# Nanobody variants against an Arthrobacter helix-turn-helix regulator

The target was a helix-turn-helix transcriptional regulator from Arthrobacter, possibly a single domain of it.

Target sequence: MNENETPQKPAAVKVLTRSEVASILGIAPKTLANWHSTGIGPPAMRLHGLVRYDEADFIAWYKACKAAS

Starting nanobody (VHH), numbered sequentially: QVQLVEYGGGSVQAGGYLRLSCVASGSISSINIMGWYRQAPGKERELVASIFRLLPDDYADSVKGRFTISRDNAKNTVYLQMNSLKPEDTAVYYCAAFDAVRGPRFYWGQGTQVTVSS

Predicted starting complex, target first:
């Protein structure tokens, strides 16, 4: 039984900086950092000590904001 | 206040095309993300396409290759070009604007009906 099919790969996996995400949203990077520290906003990760955002996770967060609205 | 008005809905035969437009007005300087959503009877409102300032446009899988979102900033207008229409595309189409500055929230238009007959 071959249960080890390759997971469906994203067409592109992109990692975004805090500045890039803030620019996409039209807010200051400090505002985005405050969102992260209070548990709202797009999910973030640390990569080599730097805060980064997975593009797919950002898009998913954005879509979820529609449901909360 | 942000106001969104949709234009261009209507009835068309399968395989046809329509172009929707959404004109934004009011306090729109903080609006960086816009999109189109649709809702068929008895279904949830679903994303069709989003246009971002610094990311590729995002499309629902069901419309990729057939629909194109575009933006004219001088006219504060977002378009949805819908080609190769199918009966499954029948829905009310809503323009949406996402405002992160005043808080994460969506503004919605009143919607425009698209009907695709086989």
């Amino acid at each position: 039984m071959n249960e080890n099919e390759t997971p469906q790969k994203p067409a592109a996996v992109k990692v975004l900086t805090r500045s890039e995400v803030a620019s996409i949203l039209g807010i200051a990077p400090k505002t985005l950092a405050n969102w992260h520290s209070t548990g709202i906003g797009p999910p973030a990760m640390r990569l080599h000590g730097l805060v980064r955002y997975d593009e797919a996770d950002f898009i998913a967060w954005y879509k979820a904001c529609k449901a909360a609205s | 206040q942000v106001q969104l008005v949709e234009y261009g809905g209507g009835s068309v035969q399968a395989g046809g095309y329509l172009r929707l437009s959404c004109v934004a007005s009011g306090s729109i300087s903080s609006i960086n993300i816009m999109g189109w959503y649709r809702q068929a009877p008895g279904k949830e409102r679903e994303l069709v396409a989003s246009i971002f300032r610094l990311l590729p446009d995002d499309y629902a899988d069901s419309v990729k290759g057939r629909f194109t979102i575009s933006r004219d900033n001088a006219k504060n207008t977002v378009y949805l070009q819908m080609n190769s229409l199918k009966p499954e595309d029948t829905a009310v189409y809503y323009c949406a604007a996402f405002d992160a500055v005043r808080g994460p929230r969506f503004y919605w238009g009143q919607g425009t009906q698209v009907t695709v007959s086989s």

All structures and outcomes came from computation, and none was measured experimentally.

## 1. N32I, L55P, F106I

With N32I, L55P and F106I, the binder was predicted to hold the target far less firmly than the starting design, the first reference. In that reference, Asn32 in CDR1 hydrogen-bonded to the backbone of target Ser23, Leu55 in CDR2 nestled among target Leu16, Ile24, Glu55 and Phe58, and Phe106 in CDR3 lay against target Tyr62, Cys65 and Lys66. The variant could not be placed reliably, so no substitution could be singled out.

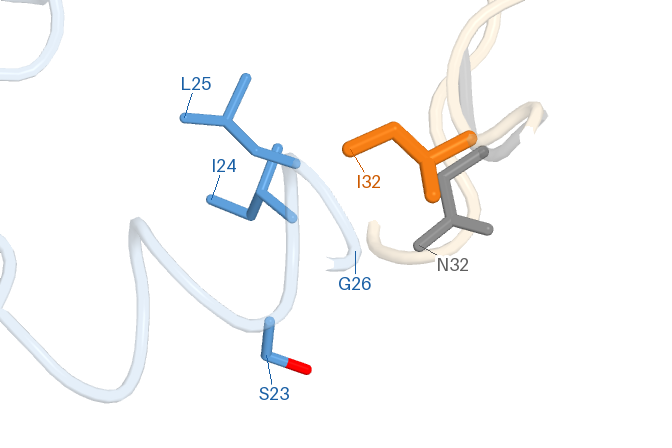
N32I near target Ser23 and Leu25, overlaid on the reference pose, with the old side chain gray, the new one orange and target residues blue. The close-ups each come from a single predicted structure, whose polar contacts are dashed; only those that persist from model to model count as bonds in the text.

## 2. F98M, A100V, F106I

The short version for F98M, A100V and F106I: predicted binding was much worse. In CDR3, Phe98 had met target Leu25, Trp61, Tyr62 and Cys65, and Ala100 had touched Leu25. No dependable pose emerged. Removing both CDR3 phenylalanine rings may have stripped the cover from this hydrophobic surface, though crowding by valine was also possible.

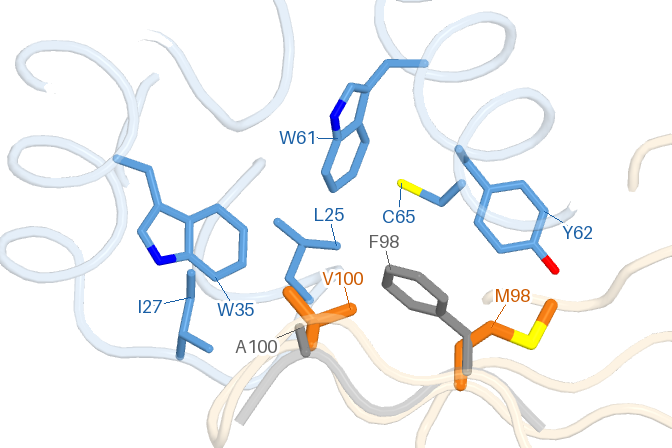
F98M and A100V overlaid on the reference pose, near target Leu25, Trp61 and Tyr62.

## 3. F52S, A100I

F52S with A100I seemed strongly unfavorable to predicted binding. Phe52 in CDR2 had rested on target Ile59 and Tyr62, a nonpolar surface that a small, polar serine would cover poorly. Isoleucine also added bulk where Ala100 met target Leu25. The model settled on no convincing arrangement, and either substitution could have been responsible.

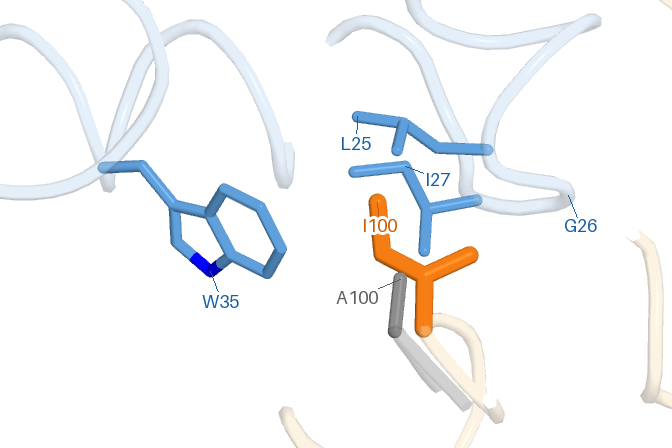
A100I overlaid on the reference pose, near target Leu25, Ile27 and Trp35.

## 4. L55V

The modelled interaction between the target and the L55V variant suffered badly. Binder Leu55 had reached target Leu16, Ile24, Glu55 and Phe58, whereas the valine variant had no trustworthy pose. Valine is also hydrophobic but one carbon smaller, which suggested that this pocket needed enough volume as well as nonpolar character.

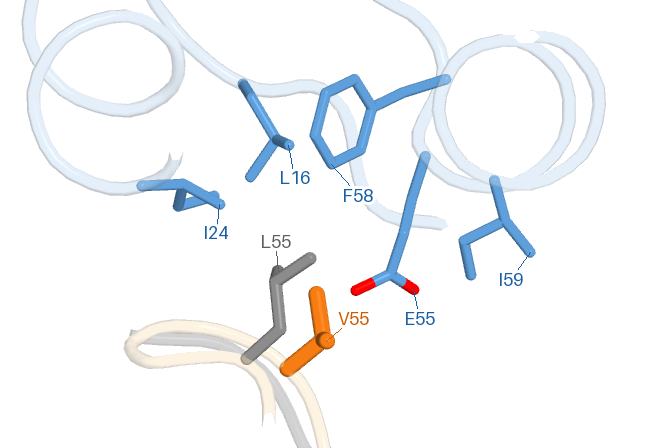
L55V beside target Leu16, Ile24, Glu55 and Phe58.

## 5. N32P, L55N, D58E

The computed binding call for N32P, L55N and D58E was a large loss. Proline removed the hydrogen-bonding side chain of binder Asn32, asparagine brought a polar amide to the Leu55 pocket, and glutamate lengthened the CDR2 side chain that had formed a salt bridge with target Lys63. The complex was too uncertain to separate these effects.

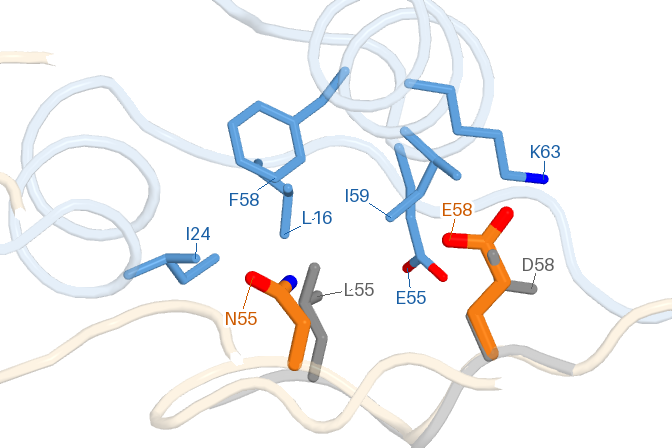
L55N and D58E overlaid on the reference pose, near target Ile24, Phe58 and Lys63.

## 6. D58Y

D58Y strengthened predicted binding to the target. Binder Asp58 had paired with the charge of target Lys63. Tyrosine hydrogen-bonded to that lysine instead and also leaned against target Ile59. Elsewhere, binder Leu47 gained contact with target Tyr62 and binder Phe52 with target Phe58, while Asn32 lost its bond to the target Ser23 backbone.

A ring with a polar tip apparently suited this mixed surface better than a charge alone. The variant became the reference.

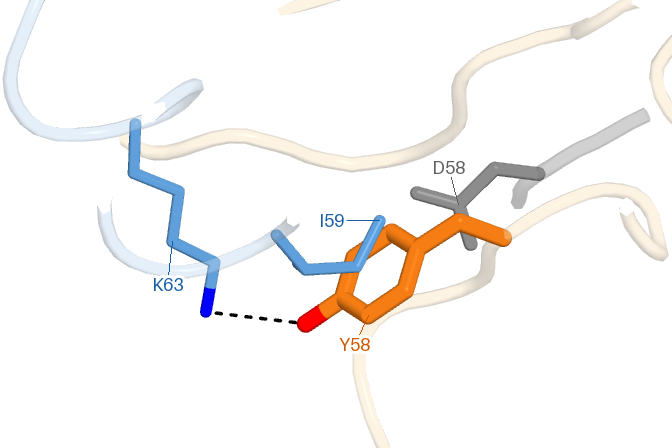
D58Y beside target Ile59 and Lys63.

## 7. L55I

With L55I, the binder was expected to hold the target about as firmly as the reference did. Isoleucine met the same target residues as leucine: Leu16, Ile24, Glu55 and Phe58. Binder Asn32 regained its bond to the target Ser23 backbone and binder Ile33 reached target Ile24, without a clear net benefit. Set beside valine, this suggested that size mattered more than branching. The reference was unchanged.

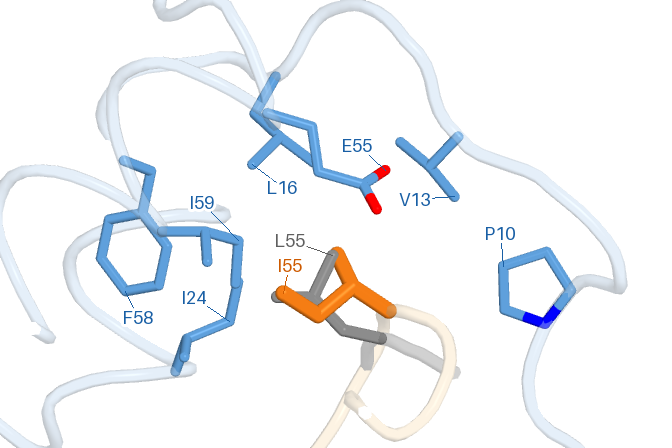
L55I among target Leu16, Ile24, Glu55 and Phe58.

## 8. R53P

The short version for R53P: likely no change in predicted binding. Arg53 in CDR2 had hydrogen-bonded to the backbone and side chain of target Ser23, whereas proline sat against target Ile24. Binder Asn32 recovered its bond to Ser23, and binder Ser50 lost its packing with target Tyr62. The polar and nonpolar changes seemed to balance, and the reference stayed.

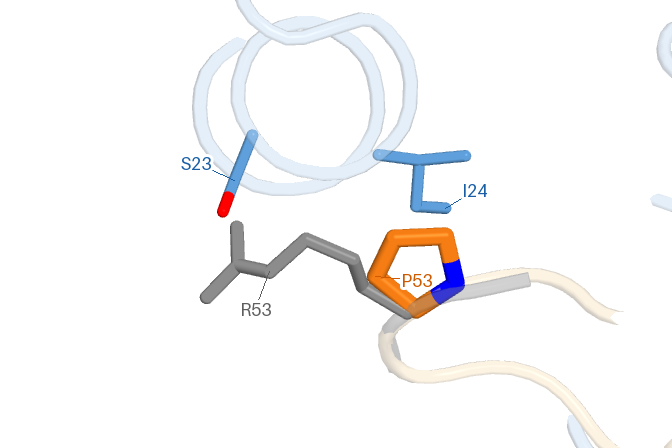
R53P beside target Ser23 and Ile24.

## 9. R53P, L55I, D57P

Placed together in the reference, R53P, L55I and D57P seemed favorable to predicted binding. Binder Pro53 again traded the Ser23 bonds for contact with target Ile24, and Ile55 kept its pocket. D57P, also in CDR2, gave up a salt bridge to target Lys9 and made no lasting contact. Binder Ile33 and Phe52 both reached target Ile24, and Asn32 bonded to the Ser23 backbone.

The prolines may have stiffened the loop in a useful shape. R53P and L55I had each been neutral, but D57P was never tried alone, so the gain belonged to the combination. All three were carried forward.

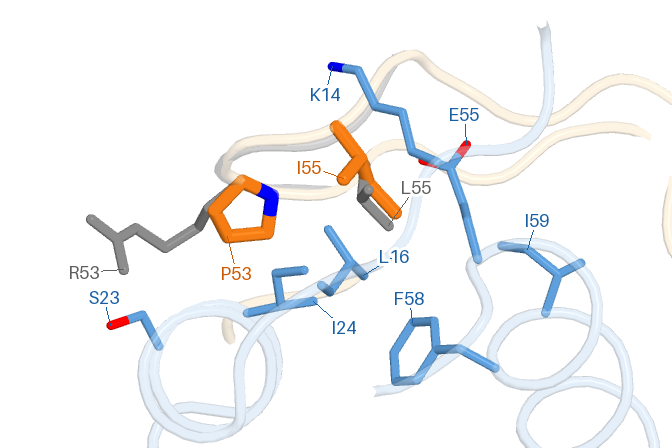
L55I and R53P near target Leu16, Ser23, Ile24 and Phe58.

## 10. F52V, I55T, Y58H

The predicted interaction between the target and the F52V, I55T, Y58H variant suffered severely. Binder Phe52 had spanned target Ile24, Phe58, Ile59 and Tyr62, with Ile55 in its pocket and Tyr58 against target Ile59 and Lys63. All three replacements were smaller, and no credible pose remained. A loss of nonpolar bulk across CDR2 was the plausible cause.

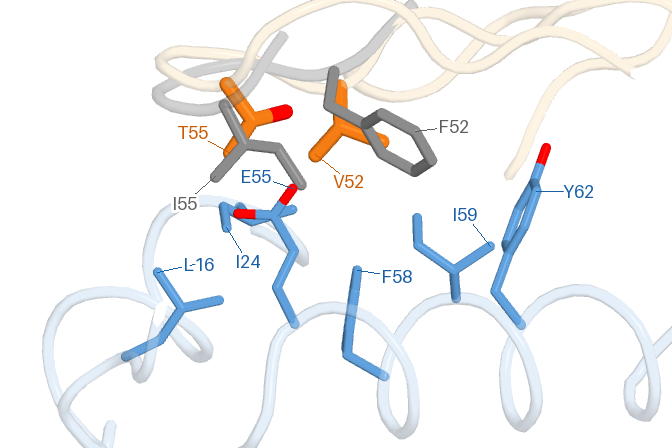
F52V and I55T overlaid on the reference pose, near target Ile24, Phe58, Ile59 and Tyr62.

## 11. P53I, F98R

The computed binding call for P53I with F98R was a heavy loss. Isoleucine removed the backbone constraint of binder Pro53 beside target Ile24. Arginine put a charge where binder Phe98 had met target Leu25, Trp61, Tyr62 and Cys65. The variant's position on the target was unresolved, as was each substitution's share.

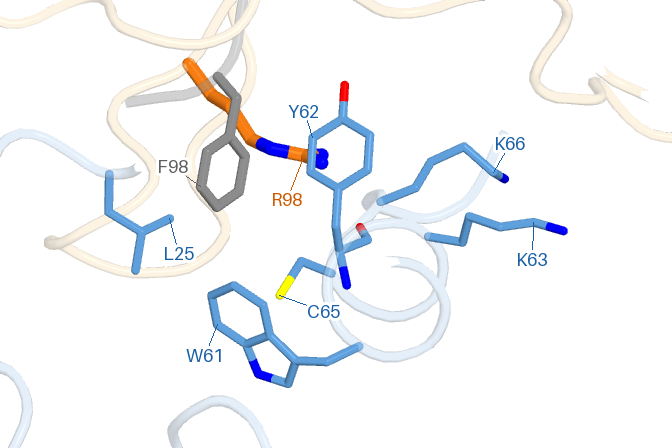
F98R overlaid on the reference pose, near target Leu25, Trp61, Tyr62 and Cys65.

## 12. P56S, P104L

P56S with P104L strengthened modelled binding. Binder position 56 in CDR2 made no persistent target contact as proline or serine. In CDR3, Pro104 had touched target Trp35 and Cys65, while leucine lay against Trp35 and Trp61. Binder Phe98 lost contact with target Leu25.

Leucine's longer reach toward the tryptophans may have helped, although an effect of Ser56 on loop shape could not be excluded. Both substitutions entered the reference.

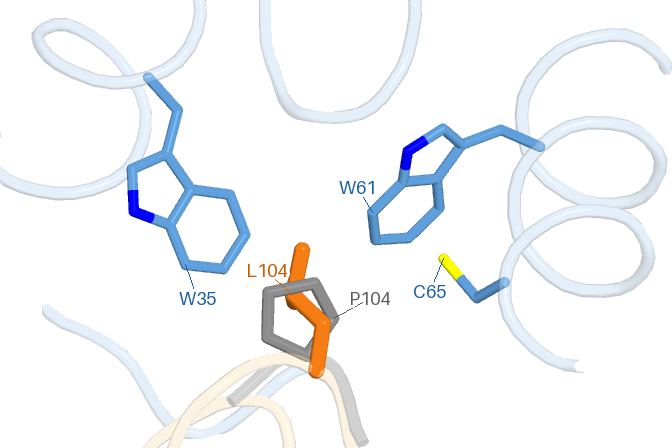
P104L beside target Trp35, Trp61 and Cys65.

## 13. P53R

With P53R, the binder was predicted to hold the target much less firmly. Binder Pro53 had rested on target Ile24, and restoring arginine left no reliable pose. The same two residues had been interchangeable in variant 8, and the contacts did not explain the difference. Perhaps the loop, since altered at positions 55 to 57, had come to depend on proline.

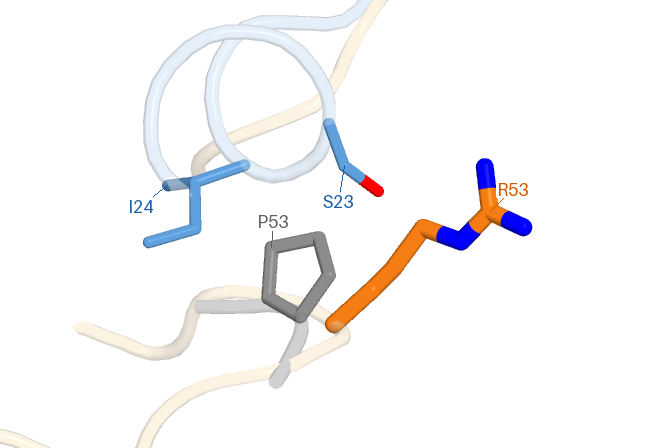
P53R overlaid on the reference pose, near target Ser23 and Ile24.

## 14. F98R

The short version for F98R: expected binding was far worse. Binder Phe98 had fitted against target Trp61, Tyr62 and Cys65, and the arginine variant could not be positioned with confidence. Burying a charge on this largely aromatic patch was probably costly. This substitution alone could also have accounted for variant 11.

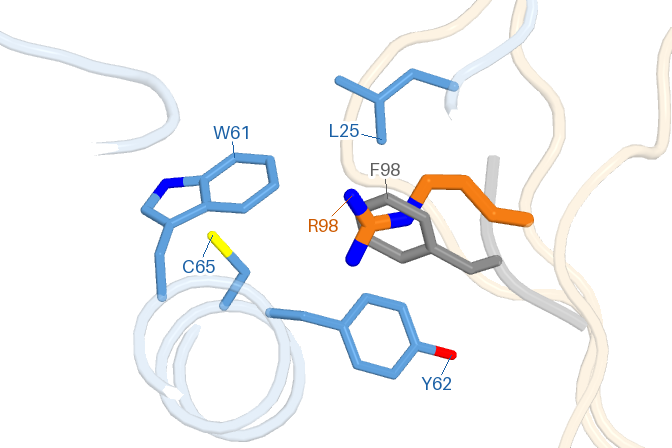
F98R beside target Trp61, Tyr62 and Cys65.

## 15. I55L, V101Q, F106L

I55L, V101Q and F106L together seemed unfavorable to predicted binding. Binder Leu55 kept the pocket contacts and added target Lys14, and binder Tyr58 gained packing with target Lys63. Position 101 in CDR3 only grazed target Gly26 and Ile27 with either residue. Leu106 retained target Lys66 but lost Tyr62 and Cys65, which phenylalanine had reached. That made F106L the likeliest cause, though it was not isolated. The reference was retained.

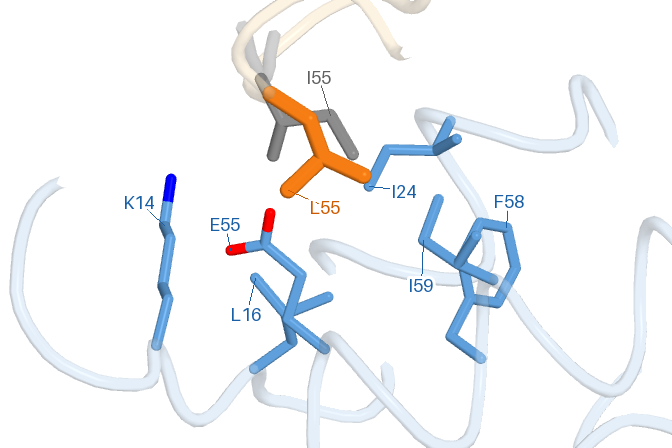
I55L among target Lys14, Leu16, Ile24, Glu55 and Phe58.

## 16. P53T

The computed interaction between the target and the P53T variant suffered greatly. Threonine only brushed target Ile24, which proline had contacted firmly. Binder Leu54 also came away from target Glu20 and Ile24, and Asn32 from target Leu25. These wider losses fitted the idea that Pro53 held this version of CDR2 in shape.

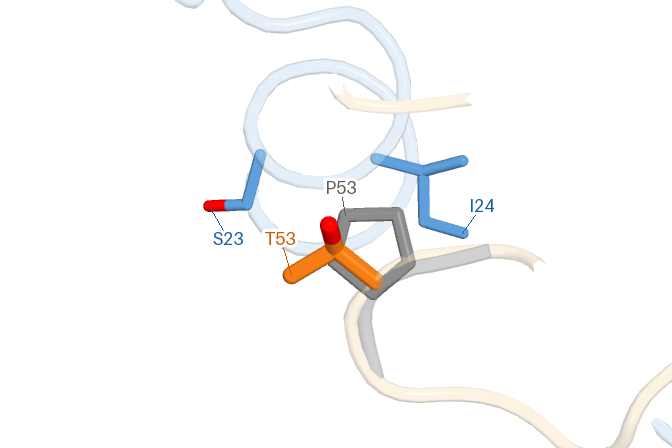
P53T beside target Ser23 and Ile24.

## 17. N32D

The predicted binding call for N32D was a large loss. Binder Asn32 had hydrogen-bonded to the backbone of target Ser23 and Ile24 and touched Leu25. The aspartate variant yielded no dependable pose. Aspartate has nearly the same shape but cannot donate a side-chain hydrogen bond, and its charge would probably sit poorly against backbone carbonyls.

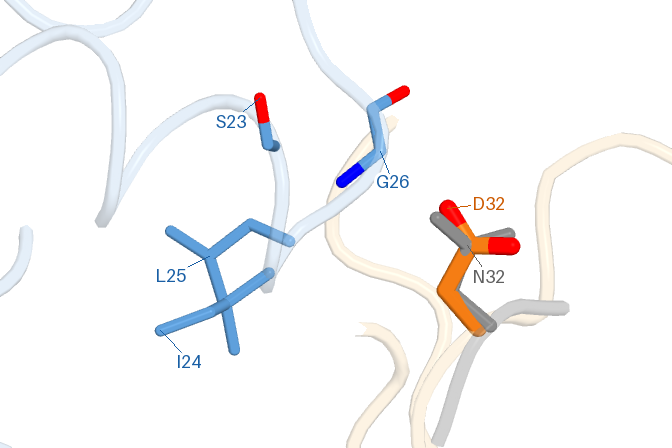
N32D overlaid on the reference pose, near target Ser23, Ile24 and Leu25.

## The final design

Variant 12 was the best overall, carrying R53P, L55I, P56S, D57P, D58Y and P104L. It was predicted to bind far better than the starting design, with moderate confidence in the modelled interface.

Final sequence: QVQLVEYGGGSVQAGGYLRLSCVASGSISSINIMGWYRQAPGKERELVASIFPLISPYYADSVKGRFTISRDNAKNTVYLQMNSLKPEDTAVYYCAAFDAVRGLRFYWGQGTQVTVSS

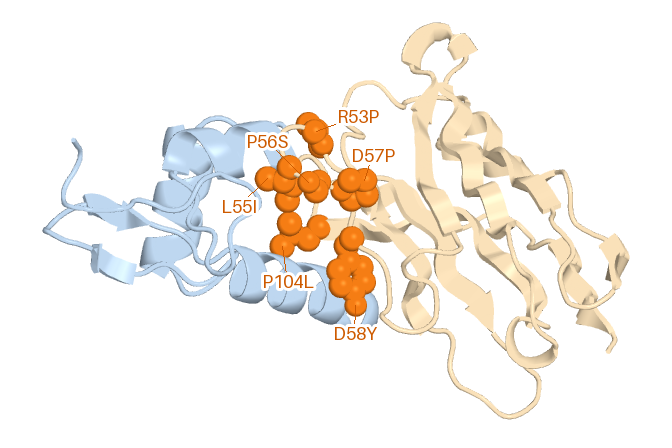
The final complex, with the target pale blue, the binder pale orange and side chains that differ from the start as orange spheres.

## What the target wanted

The predictions favored broad hydrophobic coverage of the target's helices. In CDR2, this meant leucine or isoleucine at binder position 55, facing target Leu16, Ile24 and Phe58, and tyrosine at 58, serving both target Ile59 and Lys63. In CDR3, it meant phenylalanine at 98, against target Trp61 and Tyr62. Binder Phe52 and Phe106 also flanked target Tyr62 and appeared worth keeping, though they were only changed alongside other positions.

At the edges, the models favored an amide at binder position 32 for the target backbone, and proline at 53 once CDR2 had been remodelled. Pro57, Ser56 and Leu104 were supported only in combinations. The predictions argued against shrinking binder position 55, placing arginine at 98 or aspartate at 32, and replacing Pro53 in the final loop.